Edits to a VHH against a KilA-N domain-containing protein: predicted effects at the interface

Target, a KilA-N domain-containing protein from Betaproteobacteria (possibly one domain of a longer protein): MWARTALVTRTYPATGQALTFRADGWFNMTAAAQAFGRRLDNFWILPTTAEYLGALRESLKISELSTTKRGHHGGTWAHPKLAVFFARWLDVKFSVWCDMVIEELVRGATPSSDAFKGPSALGHSQPGFAAKH
Starting binder, a nanobody (VHH) of 119 residues: QVQLQESGGGLVQAGGSLRLSCAASGSISNVIAMGWYRQAPGKLRELVAAIPGDGRLKYADSVKGRFTISRDNAKNTVYLQMNSLKAEDTAVYYCNAVLRQGGSVQIYWGQGTQVTVSS

Predicted starting complex, target first:
């Protein structure tokens, strides 16, 4: 059930594009592909995509690495581990940024008793040196 | 659960033709794409041709004009017509299906069929 997770919008510094994540780190692949002028079908048909999905399912013991939603913010959403691999297909620097955002979100969504490094401490401000434009 | 079965491979002389077939069986619904891939010894597997559900065909540059992909939706079967075959087309050809099952994307492969083009 997807409906209870808040959405988070982050701006990719290199292009100024707004990208949407779930607070638990899932990532809207459809919106990202559109933002980069790419067709998502071209990702699914890559041999490396099939290999990566198989390895992820085996390693994580989970069956659902993506899900599709209709309506507002609709499209195909990716599990955090798939999202970074997908982002690299779009652009390698973008994938590094996505990895940092997702790590921040996933860490903030995981309960931790007396977490000294709360969400504000987890947030590396995105280092400008990785997005040189 | 989905199974893919390739057929139609074999030995053929350069300039000849072959038609590959891939029958998909099992719980088939919501096909995102089906296609053909190939792998020659010592090389990475590469896309040959794909037919997404929206019908926008995709071909590798090396096969355009010689190969034609088609699909029979009623039989859940995809075909690859290979004409004007060249020695460099020698490879194991794999069928692939990308399906949406339970809101998730699942990717299936066949076991492959050998195509050998002799000069």
């Amino acid at each position: 059930m997807w409906a209870r997770t808040a959405l988070v919008t982050r701006t990719y510094p290199a292009t100024g594009q707004a990208l949407t994540f779930r607070a638990d780190g899932w990532f809207n692949m459809t919106a990202a592909a559109q933002a980069f002028g790419r067709r998502l079908d071209n990702f699914w048909i890559l041999p490396t995509t099939a290999e990566y999905l198989g390895a992820l399912r085996e390693s994580l013991k989970i069956s659902e690495l993506s899900t599709t939603k209709r309506g507002h913010h609709g499209g195909t959403w990716a599990h955090p581990k798939l999202a970074v691999f997908f982002a690299r297909w779009l652009d390698v620097k973008f994938s590094v940024w996505c990895d940092m955002v997702i790590e921040e979100l996933v860490r903030g969504a995981t309960p931790s008793s007396d977490a000294f490094k709360g969400p504000s401490a987890l947030g590396h401000s995105q280092p400008g040196f990785a997005a040189k434009h | 659960q989905v199974q893919l079965q390739e057929s139609g491979g074999g030995l053929v002389q350069a300039g000849g033709s072959l038609r590959l077939s891939c029958a998909a069986s099992g719980s088939i619904s919501n096909v995102i794409a089906m296609g053909w891939y190939r792998q020659a010894p010592g090389k990475l597997r590469e896309l040959v041709a794909a037919i997404p559900g929206d019908g926008r065909l995709k071909y590798a540059d090396s096969v355009k004009g010689r190969f034609t992909i088609s699909r029979d939706n009623a039989k859940n079967t995809v075909y690859l017509q290979m004409n004007s075959l060249k020695a460099e087309d020698t490879a194991v050809y794999y069928c692939n299906a990308v399906l949406r099952q339970g809101g998730s994307v699942q990717i299936y492969w066949g076991q492959g069929t050998q195509v050998t083009v002799s000069s």

This note describes modelled structures and predicted effects on binding; nothing in it has been measured. Residues are numbered sequentially along each chain as shown.

The site on the target combines three kinds of surface. Its helices supply Asp41, Asn42, Trp44, Ile45, Pro47, Ala50, Leu53 and Arg57; its strands supply Ser66, Thr67, Thr68 and Thr76; its loops supply Arg39, Ser63, Glu64 and Leu65. The result is a greasy patch around Trp44 and Ile45, a charged corner at Arg39 and Asp41, and a polar edge running from Ser63 to Thr68.

In the starting model, the binder's CDR2 lies over the charged corner and Ile45. Asp54 forms a salt bridge with target Arg39, while Ala50 and Lys58 rest on target Ile45. CDR3 covers Trp44 and the polar edge, and its Ile107 reaches target Ala50 and Leu53. From the framework, Tyr37 hydrogen-bonds to the backbone of target Ile45, and Trp109 sits against target Ala50.

Each mutant below carries one edit and is compared with the template, meaning the best design up to that point. The starting binder is the first template.

1. The first mutant carries p.Gly103Ile, in CDR3. Gly103 has no side chain, and its backbone hydrogen-bonds to the backbone of target Thr68. The edit is predicted to weaken binding, so the template stays as it is. The mutant's interface is not modelled with confidence, so its new contacts are unknown. A plausible reason is size: a branched side chain may crowd a place where the backbone lies close to the target.

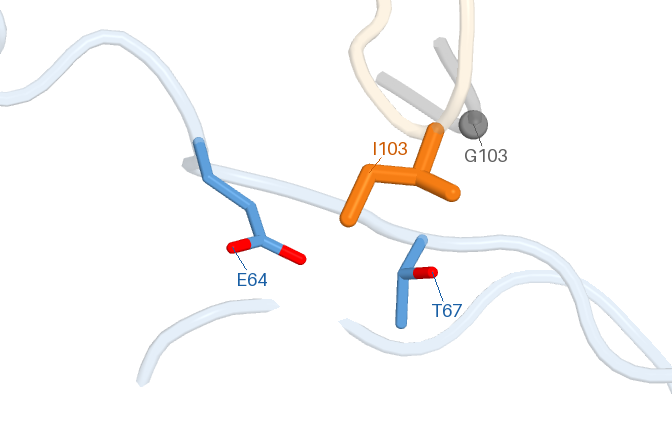
Close-up of p.Gly103Ile near target Glu64 and Thr67, with the old side chain in gray, the new one in orange and the target's residues in blue. The close-ups each come from a single predicted structure, whose polar contacts are dashed; the text follows the consensus of the predictions, so the two can differ.

2. Next comes p.Ser104Ile, one residue along in CDR3. In the template, the small, polar Ser104 lies against target Glu64. Predicted affinity falls, and the edit is not kept. No reliable picture of the new contacts is available. The likely problem is polarity, since isoleucine offers nothing to the charged and hydroxyl-bearing residues of this edge.

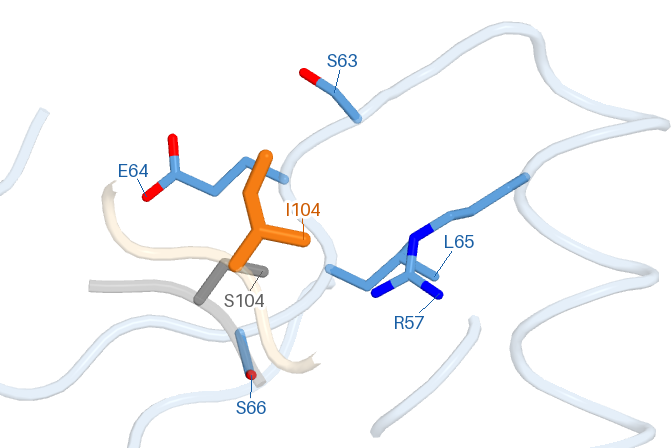
Close-up of p.Ser104Ile with target Arg57, Ser63, Glu64, Leu65 and Ser66.

3. The edit p.Ala50Phe is in CDR2, where the binder's Ala50 makes a small greasy contact with target Ile45. This mutant is predicted to bind worse than the template, which is retained. The model does not settle where the phenylalanine goes. Bulk is the simplest explanation: a large ring may not fit where a methyl group did.

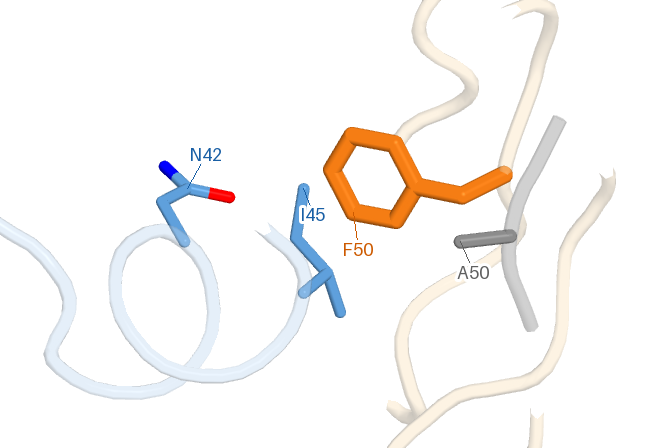
Close-up of p.Ala50Phe with target Asn42 and Ile45.

4. In CDR3, p.Val105Thr exchanges two side chains of similar size but different polarity. Val105 sits on target Trp44, and its backbone hydrogen-bonds to target Ser66. The outcome is a predicted loss, and valine remains in the template. The mutant's contacts cannot be read with confidence. Because the shape hardly changes, the added hydroxyl is the likely cause, being less at ease than a methyl group against the tryptophan.

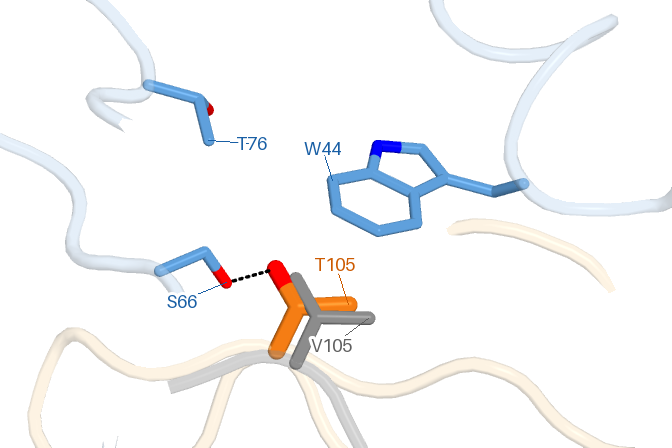
Close-up of p.Val105Thr with target Trp44, Ser66 and Thr76.

5. The edit p.Arg56Tyr returns to CDR2. Arg56 lies along target Arg39 even though both are positively charged. Predicted binding is essentially unchanged, and the template keeps its arginine. With no dependable model of the tyrosine's contacts, the reason stays open; relief from like charges may roughly balance the loss of the arginine's own contact.

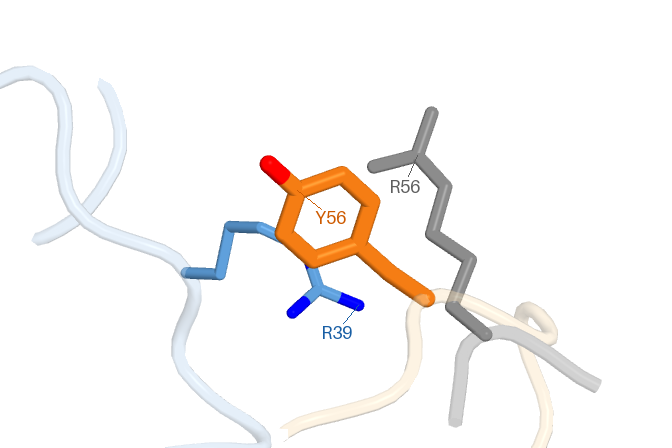
Close-up of p.Arg56Tyr with target Arg39.

6. At position 105 again, p.Val105Gly removes the side chain that rests on target Trp44 and leaves only the backbone. The edit is predicted to diminish binding and is dropped. The new interface is not confidently resolved. Losing the greasy contact with Trp44 is a sufficient explanation, and it agrees with the result for threonine at this position.

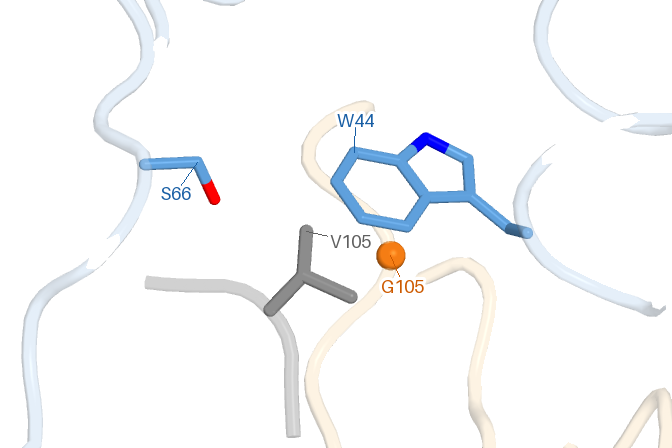
Close-up of p.Val105Gly with target Trp44 and Ser66.

7. The edit p.Gly103Ala adds a single methyl group at the glycine whose backbone pairs with target Thr68. Predicted affinity falls here too, and Gly103 stays. How the alanine sits is not confidently modelled. Since both alanine and isoleucine are unfavorable here, the position may have little room for any side chain.

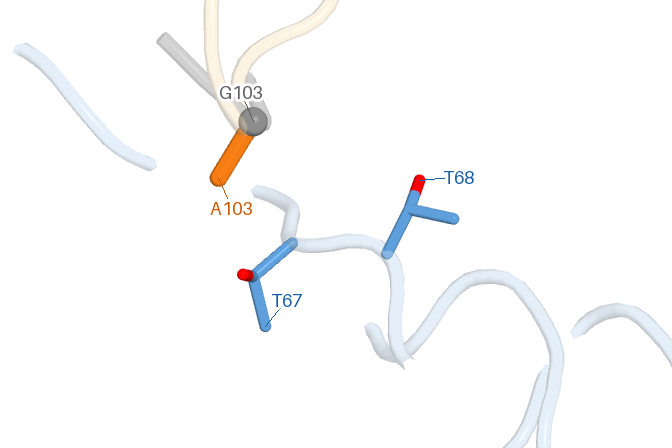
Close-up of p.Gly103Ala with target Thr67 and Thr68.

8. The edit p.Ser104Asn puts a longer polar side chain where Ser104 lies against target Glu64. This mutant is predicted to bind better, and Asn104 enters the template. In the model, the asparagine side chain hydrogen-bonds to the backbone of target Ser63 and Ser66 and also to the side chain of Ser66. The binder's Arg100 gives up its packing on target Thr68 at the same time. The probable benefit is that the amide can hydrogen-bond along a polar edge where isoleucine could not.

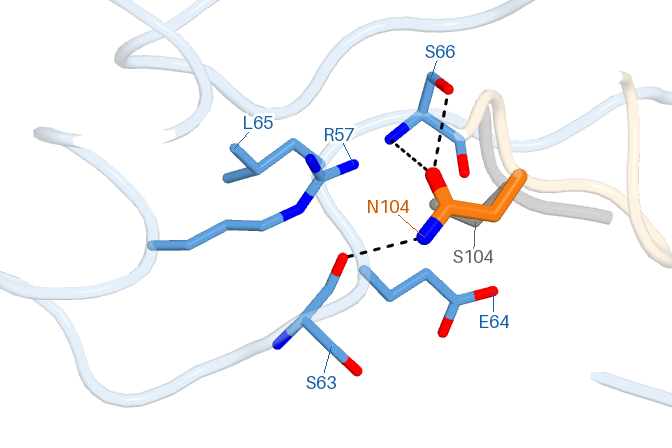
Close-up of p.Ser104Asn with target Arg57, Ser63, Glu64, Leu65 and Ser66.

9. In CDR3, p.Val98Ile lengthens a greasy side chain by one carbon. In the current template, Val98 only grazes target Trp44. The edit is predicted to strengthen binding by a large margin, and Ile98 joins Asn104 in the template. Isoleucine now rests on both Trp44 and Ile45 of the target, and the binder's Pro52 comes into contact with target Asp41. The extra greasy surface probably accounts for part of the gain, though the shift at Pro52 may contribute.

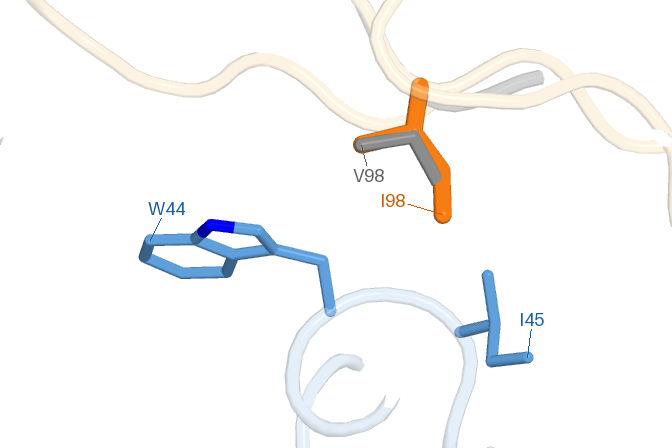
Close-up of p.Val98Ile with target Trp44 and Ile45.

10. The edit p.Pro52Phe is in CDR2, where Pro52 touches target Asp41. It brings a further predicted gain, and Phe52 is carried forward with Ile98 and Asn104. The ring covers Asp41 and reaches target Ile45. Around it, the binder's Arg56 forms a salt bridge with Asp41, while its Ala50 loses contact with Ile45. Added greasy surface over Ile45 is a reasonable cause, but the new salt bridge cannot be separated from it.

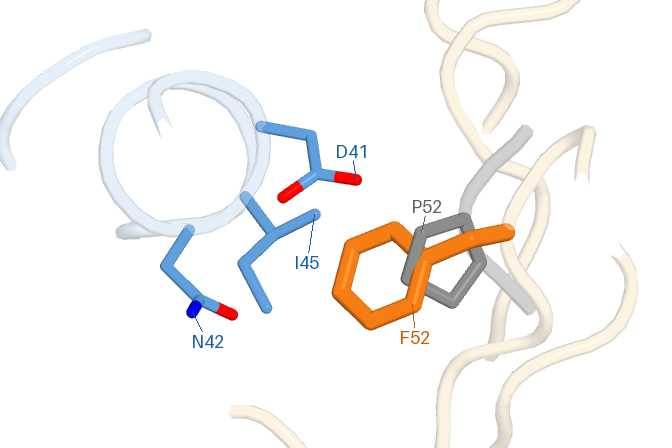
Close-up of p.Pro52Phe with target Asp41, Asn42 and Ile45.

11. The edit p.Gly103Ile is made again, now on the improved template. There, the backbone of Gly103 hydrogen-bonds to both the backbone and the side chain of target Thr68. The mutant is once more predicted to bind worse, and glycine is kept. This time the contacts are visible. The backbone pairing with Thr68 survives, but the bond to its side chain does not. Asn104 loses its hydrogen bonds to the backbone of Ser63 and Ser66, and Lys58 leaves Ile45, while Arg100 regains packing on Thr68. The bulk of isoleucine seems to disturb its neighbors more than the pairing itself.

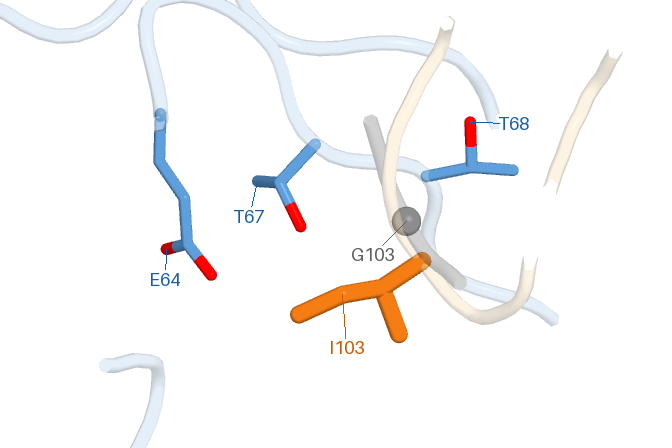
Close-up of p.Gly103Ile on the later template, with target Glu64, Thr67 and Thr68.

12. In CDR2, p.Phe52Glu replaces the ring resting on target Asp41 and Ile45 with an acid. Binding is predicted to weaken, so Phe52 stays. Glu52 does form a salt bridge with target Arg39, but it also lies near the like-charged Asp41. The binder's Arg56 loses its salt bridge with Asp41, and Lys58 hydrogen-bonds to target Asn42 while coming close to Arg39. The new charge pair apparently does not repay the lost greasy contact and the poorer charge arrangement.

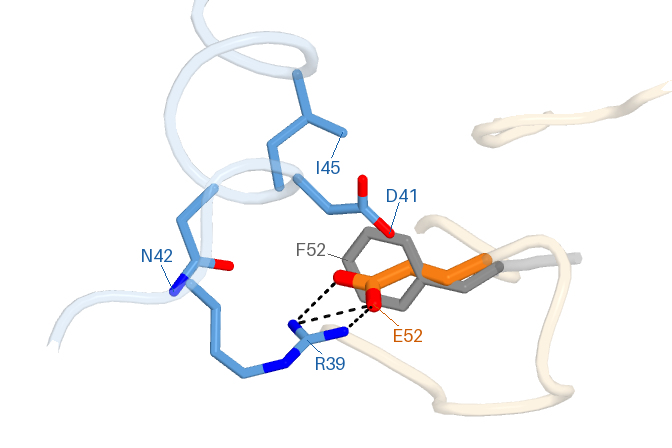
Close-up of p.Phe52Glu, with the old binder laid onto the new pose, showing target Arg39, Asp41, Asn42 and Ile45.

13. The edit p.Arg100Thr shortens a CDR3 side chain that hydrogen-bonds to target Thr68 and Thr76. Predicted binding holds steady, and the template keeps Arg100. Threonine makes only slight contact with Thr68. The arginine's hydrogen bonds therefore seem to add little overall, perhaps because a long, charged side chain gives up favorable contact with water to make them.

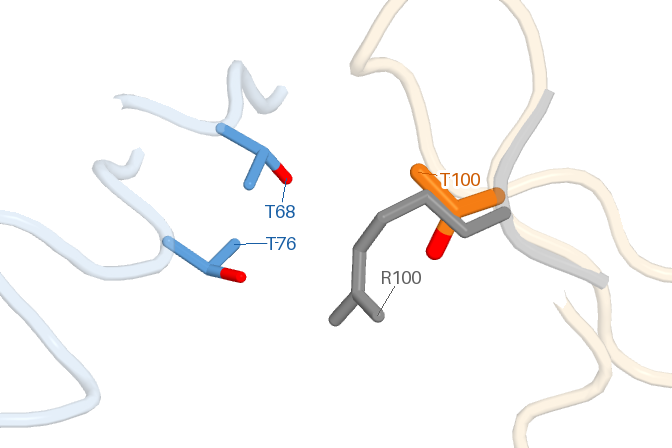
Close-up of p.Arg100Thr with target Thr68 and Thr76.

14. The edit p.Gln106Leu makes a polar CDR3 residue greasy at a point where it has only marginal contact with target Arg57. The effect is predicted to be neutral, and glutamine stays. Leu106 touches Arg57 just as lightly. Nearby, the backbone of Gly103 exchanges its hydrogen bonds with Thr68 for one to Ser66, and Asn104 loses its bond to the Ser66 backbone. These changes look unfavorable on paper, and the contacts do not explain why the prediction is level.

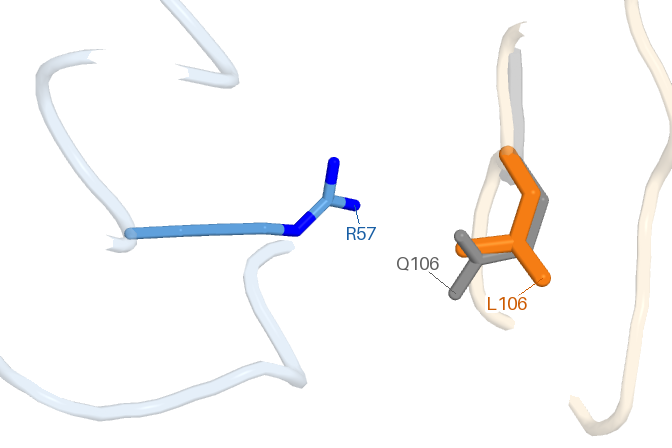
Close-up of p.Gln106Leu with target Arg57.

15. The edit p.Ile98Tyr places an aromatic ring with a hydroxyl where Ile98 rests on target Trp44 and Ile45. Predicted affinity falls steeply, and Ile98 is retained. No trustworthy pose shows where the tyrosine settles. It is larger and more polar than isoleucine, and either property could make it a poor match for this greasy contact.

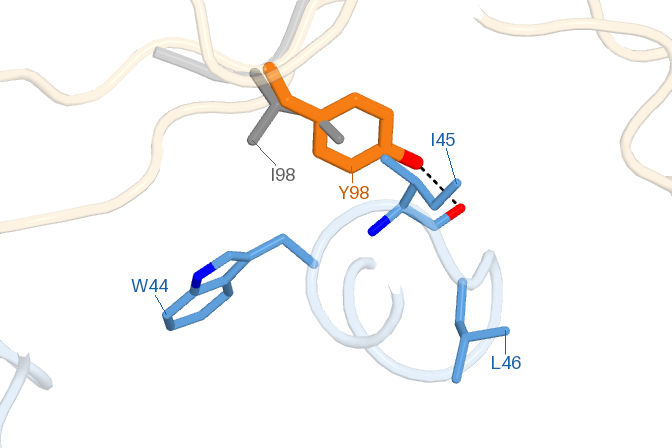
Close-up of p.Ile98Tyr with target Trp44, Ile45 and Leu46.

The best design overall is the template that carries p.Ser104Asn, p.Val98Ile and p.Pro52Phe. It is predicted to bind far better than the starting binder.

Final binder: QVQLQESGGGLVQAGGSLRLSCAASGSISNVIAMGWYRQAPGKLRELVAAIFGDGRLKYADSVKGRFTISRDNAKNTVYLQMNSLKAEDTAVYYCNAILRQGGNVQIYWGQGTQVTVSS

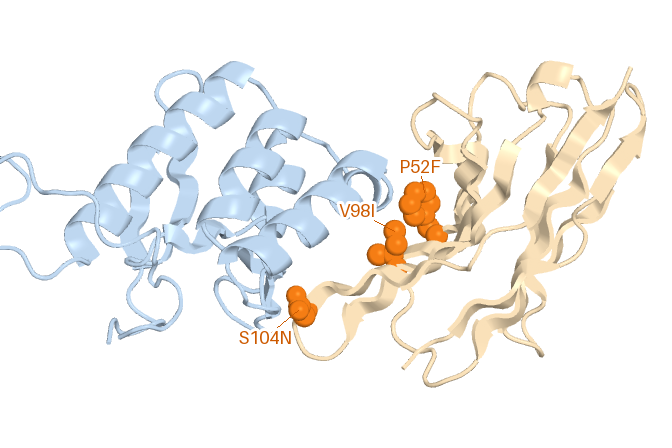
The whole final complex, with the target in pale blue, the binder in pale orange and the side chains that differ from the start shown as orange spheres.

The predictions favor a binder that meets each part of this site with matching chemistry. Over target Trp44 and Ile45, they favor compact greasy side chains: isoleucine at 98, where valine is weaker and tyrosine much worse, and valine at 105, where neither threonine nor glycine serves as well. At position 52, a large aromatic side chain reaching Ile45 is preferred to proline or an acid, although its gain arrives together with a new salt bridge between Arg56 and Asp41.

Along the polar edge, position 104 calls for a side chain that can hydrogen-bond to Ser63 and Ser66. Asparagine does so, serine is predicted to be weaker, and isoleucine is a poor choice. Position 103 is best left as glycine, since alanine and isoleucine both lose. Position 50 of the binder appears to need a small residue, though only phenylalanine was tried, and only on the starting design.

Other positions look more forgiving. Threonine at 100 and leucine at 106 are predicted to be neutral, as is tyrosine at 56, but that last edit was tried before Arg56 gained its salt bridge with Asp41. At the charged corner, Asp54 pairs with target Arg39 in the final model; it was never varied, so its importance is untested. A further acid nearby, at position 52, is best avoided.